The target is a ferroxidase from green algae (Chlorophyta), or possibly one domain of that protein. Its binding site is a face of β-strands and the neighboring turns, and the binder is a 120-residue nanobody.

Target sequence: MESVSEKMEAYVEENDVEGGDVEYSQGVLTVRLGPKGTFVVNKQTPNRQIWLSSPVSGPFRFDFASGRWVYHRDGRDLVRQLEEEVGGLVGAPLRLD

Starting nanobody: QVQLQESGGGLVQAGGSLRLSCAASGSSSRVLFRGWYRQAPGKQRELLASINIDGSRFYADSVKDRFTISRDNAKNTVYLQINSLKPEDTAVYYCNSAELDSSGNSDEYWGQGTQVTVSS

Predicted structure:
């Protein structure tokens, strides 16, 4: 989570995202993209889950498996989904790994 | 400790509208998101709409043009305006809240549901 926060901050700054702001506090990552929307990412430690609220695709719950955070229905990777959705909204490639 | 109470459901003719309400009590200051789901008999609960802490909204494709989520922070209440109702919208409608507790853990809370029945 801290690594994702740092990379997301750099990305928002490098691309001069209007209204962009990244905050990580008490396990909650908030990625504001101005009029494009806000992503909220939160870890749920007791269940080893990460919860995502996406303005593109809605809420998801990711489980930890084999060193990755995966969505149980299709195996989608949290990091890849963020790269795709944030990168698509901003219009510039995003890499978080 | 968080309690959610849905209201506004009922019987309505196809093409009609309802406004569902979800009032929360005992809510923390760190609401991560609030959402509306529905569940028809024998089907899985499906997400319809959500609104997160920053006010960003999401709608499922099946309802995007007919449903509107809104929020009144002063009343700690979230609304779902459901228009152009069809018989297939018949279901129990649930609201939920994902909130950060004082220990830094997040919890999800659900209401008991409100029935929406759309007659043809």
């Amino acid at each position: 989570m801290e690594s994702v926060s740092e990379k997301m901050e750099a990305y928002v700054e490098e691309n001069d995202v209007e209204g962009g702001d990244v905050e990580y506090s008490q396990g909650v990552l908030t990625v504001r993209l101005g009029p494009k929307g806000t992503f909220v990412v939160n870890k749920q430690t007791p269940n080893r889950q990460i919860w995502l609220s996406s303005p593109v695709s809605g809420p998801f719950r990711f489980d930890f498996a084999s060193g990755r955070w995966v969505y149980h229905r299709d195996g989608r990777d949290l990091v890849r989904q963020l790269e795709e959705e944030v990168g698509g909204l901003v219009g510039a490639p995003l890499r978080l790994d | 400790q968080v309690q959610l109470q849905e209201s506004g459901g009922g019987l309505v003719q196809a093409g009609g509208s309802l406004r569902l309400s979800c009032a929360a009590s005992g809510s923390s200051s760190r609401v991560l998101f609030r959402g509306w789901y529905r569940q028809a008999p024998g089907k899985q609960r499906e997400l319809l709409a959500s609104i997160n802490i920053d006010g960003s909204r999401f709608y499922a494709d099946s309802v995007k043009d007919r449903f509107t989520i809104s929020r009144d922070n002063a009343k700690n209440t979230v609304y779902l305006q459901i228009n152009s109702l069809k018989p297939e919208d018949t279901a129990v409608y649930y609201c939920n809240s994902a909130e950060l507790d004082s220990s830094g853990n997040s919890d999800e809370y659900w209401g008991q549901g409100t029935q929406v029945t759309v007659s043809s």

Residues are numbered sequentially along each chain, not by an antibody convention. All structures and effects on binding described here are computational predictions, not measurements. Each candidate is made from, and compared with, the best design so far, called the reference. Replacements always refer to nanobody residues.

The first candidate, N52L in CDR2, is computed to be about neutral, so the starting design remains the reference. The asparagine hydrogen-bonds to the backbone of target T38 and touches V40. Leucine cannot make that bond, but it lies against target T38 and P55 in a shifted pose, and this nonpolar contact may compensate.

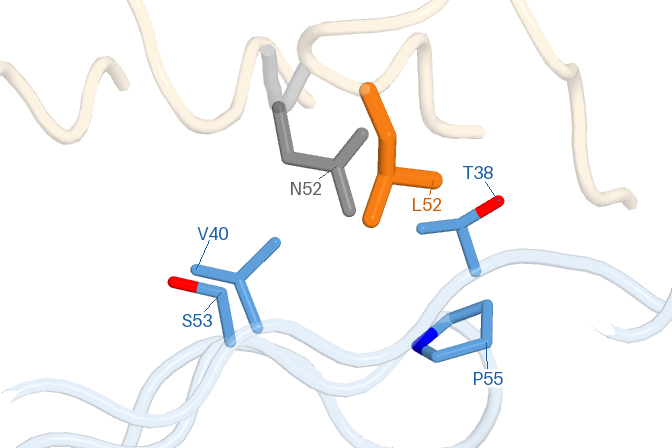
N52L near target T38, V40 and P55, with the old side chain gray, the new one orange and target residues blue. Each close-up shows one of several predicted models, with close polar atoms joined by dashes; some don't hold up in repeat predictions, and the text doesn't count them.

N52G/E108K is computed to be unfavorable and is set aside. Glycine removes the side chain that bonds to target T38. In CDR3, lysine puts a positive charge where glutamate lay against target W51 and formed a salt bridge with R61. Either could be costly, but the model cannot place this candidate reliably, so its new contacts are unknown.

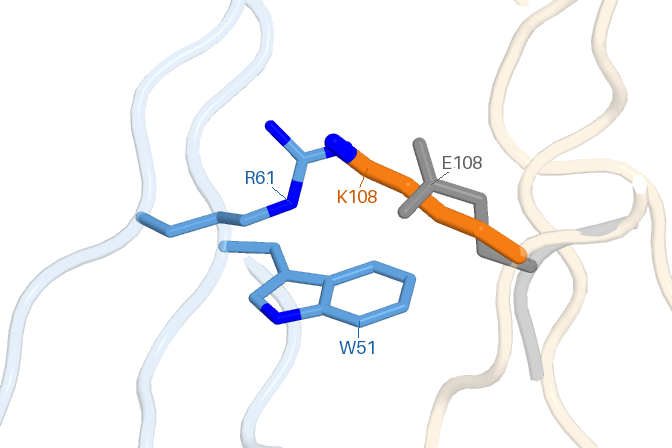
E108K beside target W51 and R61, with the candidate laid onto the reference pose.

For F33T/E108L, the computed effect is unfavorable, and the reference stands. The ring of F33 in CDR1 rests on target P59, a common aromatic–proline pairing that the small threonine is unlikely to reproduce. Leucine at 108 also gives up the salt bridge to target R61. With no dependable pose, the two effects cannot be separated.

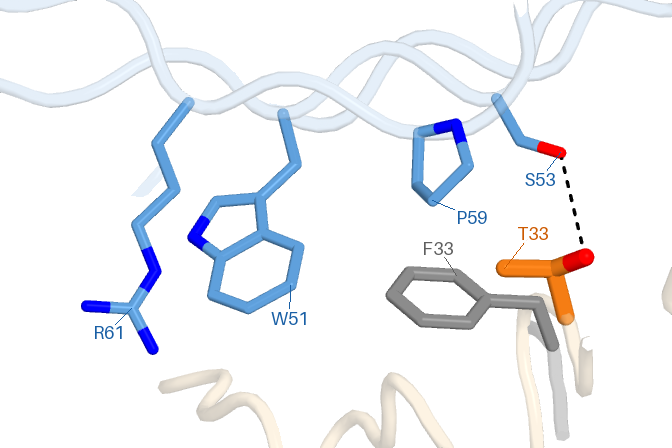
F33T near target W51, P59 and R61.

F33T/D54S is computed to be unfavorable too, and is dropped with its binding mode uncertain. In the reference, D54 of CDR2 forms a salt bridge with target R32 and a hydrogen bond with T38, and serine lacks the charge for that bridge. Removal of the F33 ring is a plausible common cause in both F33T candidates, though it is never tested alone.

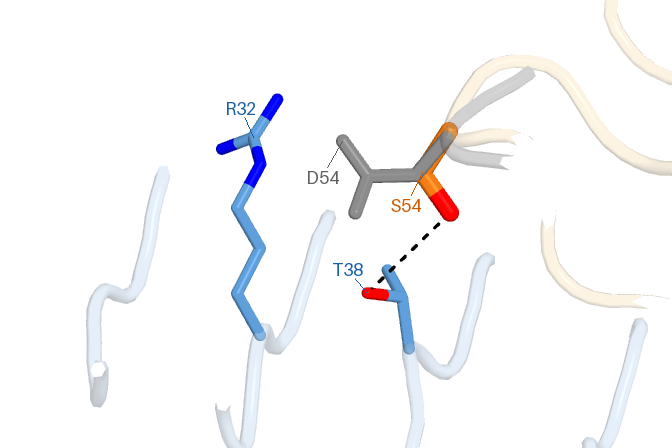
D54S beside target R32 and T38.

N52D/N105Y is computed to be favorable and becomes the reference. Aspartate keeps the hydrogen bond to the target's T38 backbone and touches P55. In CDR3, tyrosine lies against target Q44, whereas the asparagine touched P46. The pose shifts, bringing nanobody L32 onto target V40 and S53, but also placing nanobody R30 near the like charge of target R32. The gain may come from either replacement or from the new seating as a whole.

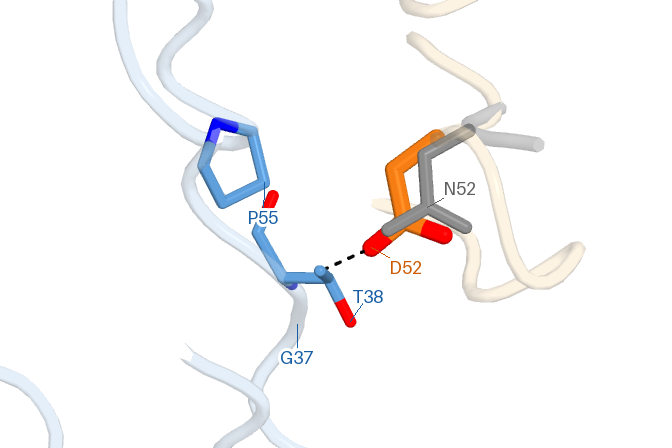
N52D near target G37, T38 and P55, with the old binder laid onto the new pose.

The pair S56N/G104F is also computed to be favorable, and both are carried forward. Serine at CDR2 position 56 only grazes the target around G34, P35 and G37. The longer asparagine settles against P35 and G37 and hydrogen-bonds to the G34 backbone. In CDR3, phenylalanine preserves glycine's backbone hydrogen bond to target N42 while laying a ring over Q26 and V28. Both add contact, and either could account for the gain.

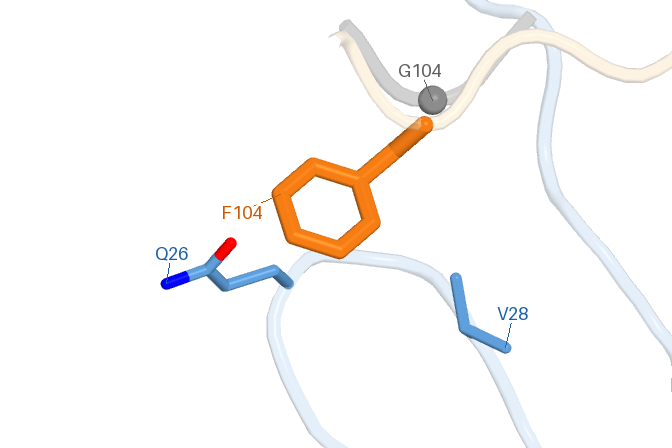
G104F beside target Q26 and V28.

With S106M/E108V in CDR3, the change is computed to be favorable, giving a new reference. Serine's side-chain hydrogen bond to target N42 goes, but the methionine backbone bonds to N42 and Q44 while its flexible side chain spreads over N42, W51, L52 and S53. Valine at 108 keeps the contacts with target W51 and P59. The glutamate has already lost its salt bridge in the reference, so removing the charge probably costs little. Together, the replacements give target W51 more hydrophobic surroundings.

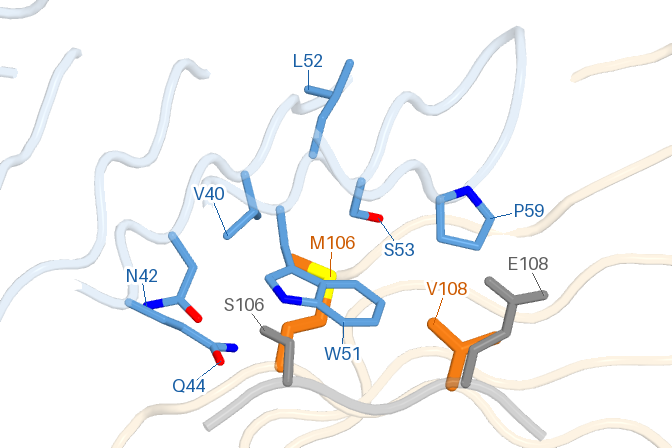
S106M/E108V among target V40, N42, Q44, W51, L52, S53 and P59.

L32I in CDR1 is computed to be favorable on its own and joins the reference. Leucine touches target V40 and S53, while isoleucine touches only V40. However, nanobody I53 and M106 now reach V40 as well. The β-branched shape seems to let these neighbors gather around the target valine, so the benefit may be largely indirect.

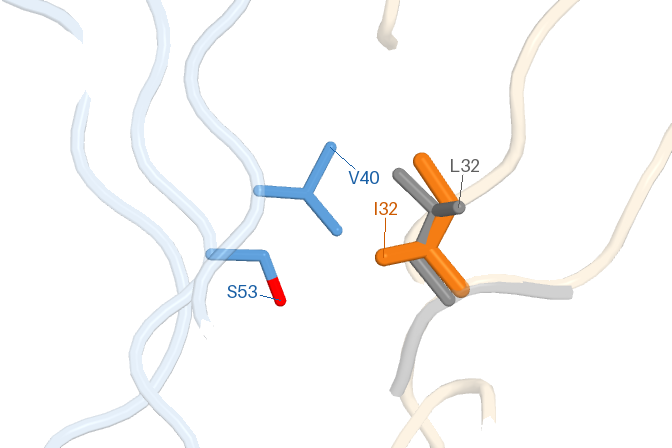
L32I near target V40 and S53.

F58Y/L100Q is computed to be unfavorable and is not kept. Tyrosine at CDR2 position 58 meets target P55 and V56 just as phenylalanine does. In CDR3, however, glutamine only skims target V28, which leucine covers, and nanobody M106 loses its contact with V40 and its backbone bond to N42. These changes suggest that the polar residue at 100 is the larger problem.

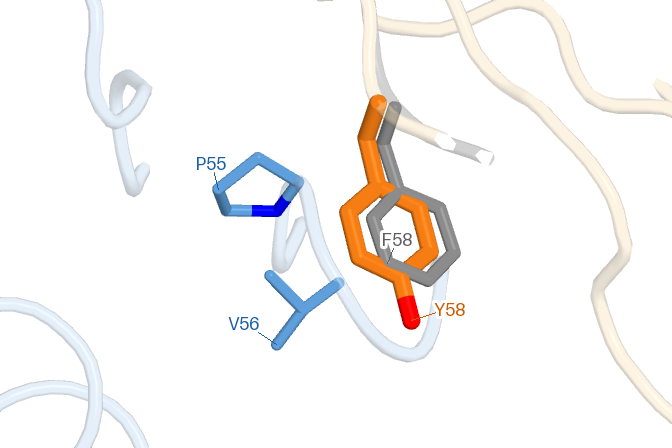
F58Y beside target P55 and V56.

Combining F58I with Y105F is computed to be unfavorable, leaving the reference unchanged. Isoleucine retains target P55 but no longer reaches V56. Phenylalanine, lacking tyrosine's hydroxyl, stays on target Q44 but lets go of P46, which Y105 touches in the reference. Both replacements shorten a side chain's reach, and either loss may matter.

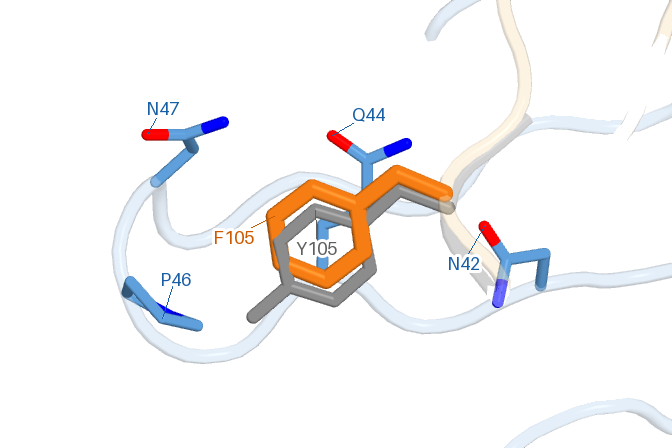
Y105F near target N42, Q44, P46 and N47.

D52G/N96T is computed to be strongly unfavorable and is discarded. Glycine forfeits the hydrogen bond to the target's T38 backbone, and the adjacent nanobody I53 slips off V40. At the base of CDR3, N96 only brushes target P59, and threonine makes no stable contact. Position 52 is the likelier cause, although an effect of T96 on the loop's shape cannot be excluded.

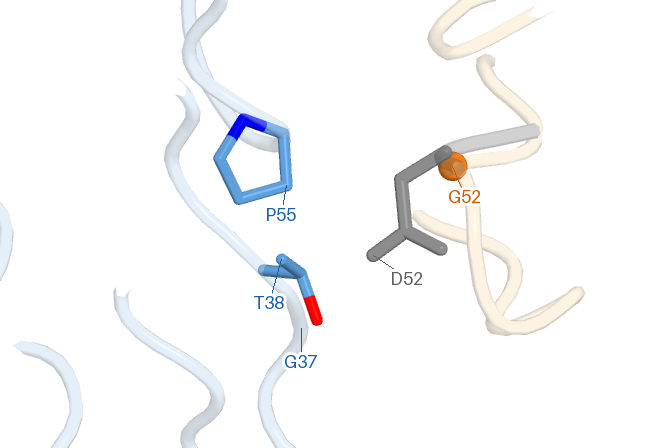
D52G near target G37, T38 and P55.

For I32L/D52Y, the computed effect is strongly unfavorable, and the reference is retained. No reliable complex emerges. Leucine at 32 undoes an earlier gain beside target V40, but it was compatible with a defined pose before. Suspicion therefore falls mainly on tyrosine, which may be too bulky for the space where aspartate meets the target's T38 backbone.

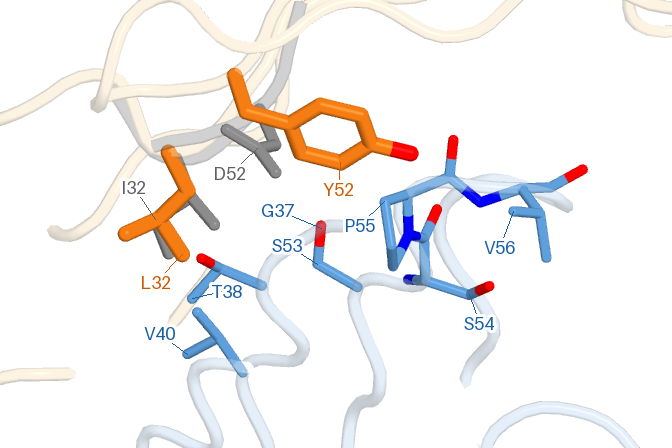
I32L/D52Y near target T38, V40, S53 and P55, with the candidate laid onto the reference pose.

F58V/D107E is computed to be strongly unfavorable and goes no further. Like isoleucine, valine at 58 touches target P55 but misses V56, and here nanobody F33 also loses P55. In CDR3, aspartate has only marginal contact with target W51, and glutamate has none that persists. Thinner aromatic cover around P55 may contribute, but the contacts do not fully explain so large a drop.

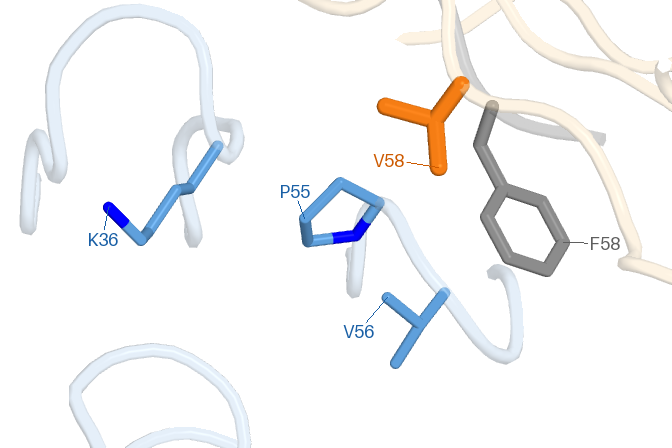
F58V near target K36, P55 and V56.

The computed effect of F104Y/Y105K is roughly neutral, so neither is adopted. Tyrosine at 104 keeps the contact with target Q26 and the backbone bond to N42, and also touches V28. Lysine at 105 still lies along target Q44, though not P46. Both may be tolerated, or a small gain at one position may offset a loss at the other.

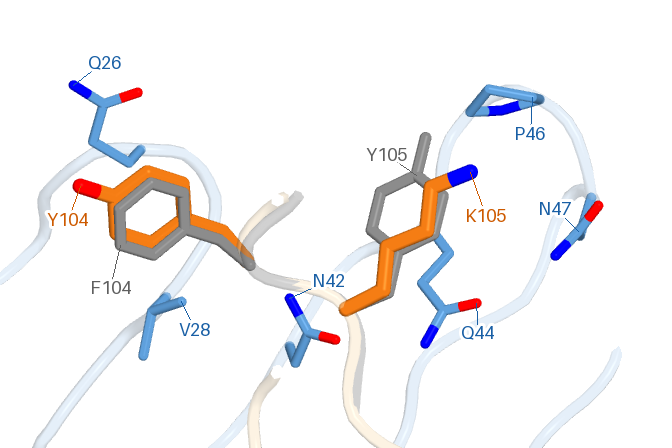
F104Y/Y105K beside target Q26, V28, N42, Q44 and P46.

The single replacement L100N is computed to be unfavorable, and leucine stays. Asparagine is similar in size but polar, and it leaves target V28 for a glancing contact with N42. Nanobody M106 also loses its backbone bond to target N42 and its contacts with L52 and S53. L100 thus appears both to cover a hydrophobic spot and to help position the rest of CDR3.

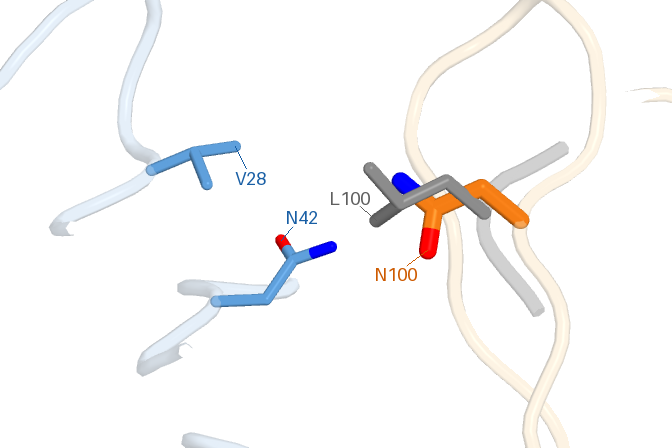
L100N near target V28 and N42.

L100D/F104H is computed to be strongly unfavorable and is rejected. Aspartate abandons target V28, and nanobody M106 again loses its backbone bond to N42. Histidine trades target Q26 for V28 and makes backbone bonds to N42 and W51, evidently without making up the loss. A charge beside a nonpolar patch may be especially costly, although histidine could share responsibility.

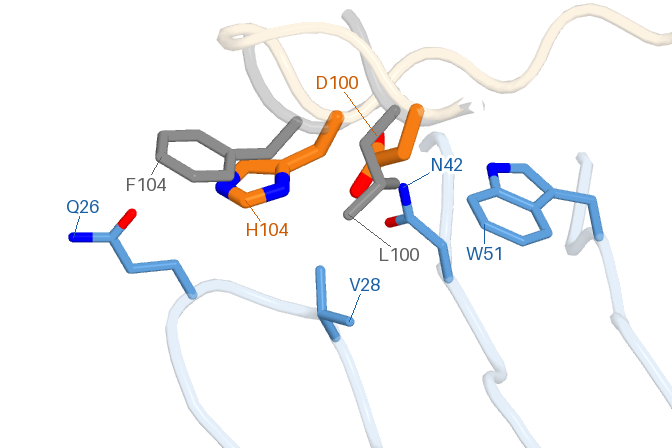
L100D/F104H among target Q26, V28, N42 and W51.

With F104G/Y105D, the result is computed to be strongly unfavorable, and the reference holds. Glycine keeps the backbone bond to target N42 but has no side chain to cover Q26. The short aspartate hardly reaches target N42 and Q44, where tyrosine spans Q44 and P46. Backbone bonding alone seems unable to make up for the surface these rings supply.

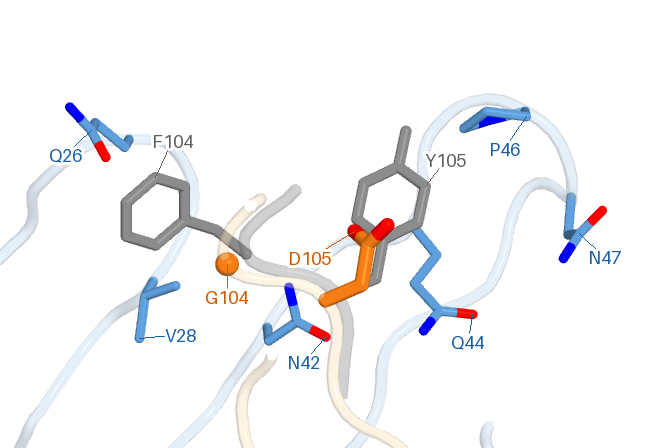
F104G/Y105D near target Q26, V28, N42, Q44 and P46.

I53L/V108L is computed to be essentially neutral and is not taken up. Leucine at CDR2 position 53 keeps target T38 and V40, and leucine at 108 keeps W51 and P59. With the same partners retained, both positions appear to accept modest changes in aliphatic shape.

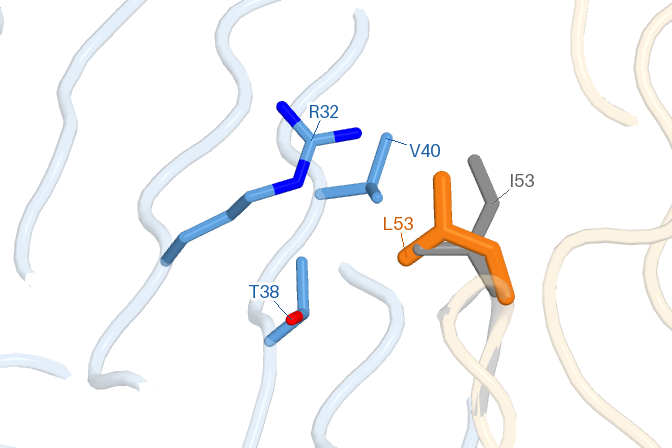
I53L beside target R32, T38 and V40.

The best design overall is the reference established by L32I. It carries L32I/N52D/S56N/G104F/N105Y/S106M/E108V, has a confidently modelled interface, and is computed to be far more favorable than the starting nanobody.

Final nanobody: QVQLQESGGGLVQAGGSLRLSCAASGSSSRVIFRGWYRQAPGKQRELLASIDIDGNRFYADSVKDRFTISRDNAKNTVYLQINSLKPEDTAVYYCNSAELDSSFYMDVYWGQGTQVTVSS

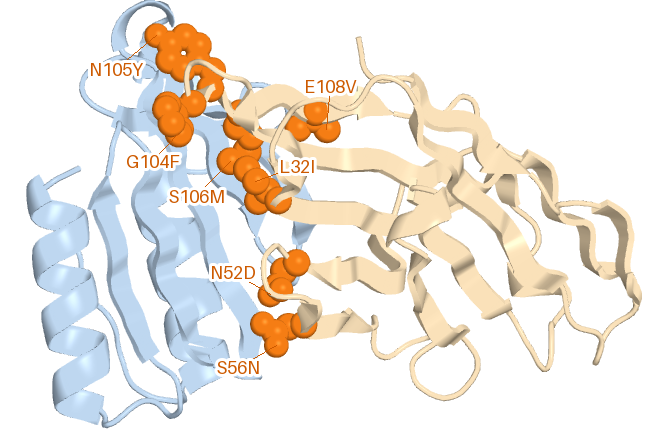
The final complex, with the target pale blue, the nanobody pale orange and the side chains that differ from the start as orange spheres.

Against this target, the predictions favor a binder that covers the exposed nonpolar side chains of the strands and hydrogen-bonds to the backbone nearby. The best-isolated preferences are isoleucine at nanobody position 32, against target V40, and leucine at 100, against target V28. Support for the rest comes mostly from paired replacements and is less certain.

In CDR3, the predictions favor an aromatic ring at 104 near target Q26, a long side chain such as tyrosine at 105 along Q44, and methionine at 106 with an aliphatic residue at 108 around W51. The backbone of this loop bonds to target N42 and Q44. In CDR1 and CDR2, they favor phenylalanines at 33 and 58 over the target's P55–P59 stretch and an aliphatic residue at 53 on V40. The preferred polar contacts are D52 to the target's T38 backbone, D54 to target R32, and N56 to the target's G34 backbone.

The predictions argue against polar or charged residues at nanobody position 100, glycine or a bulky ring at 52, small branched residues in place of the rings at 33 and 58, and stripping the large side chains from 104 and 105 together.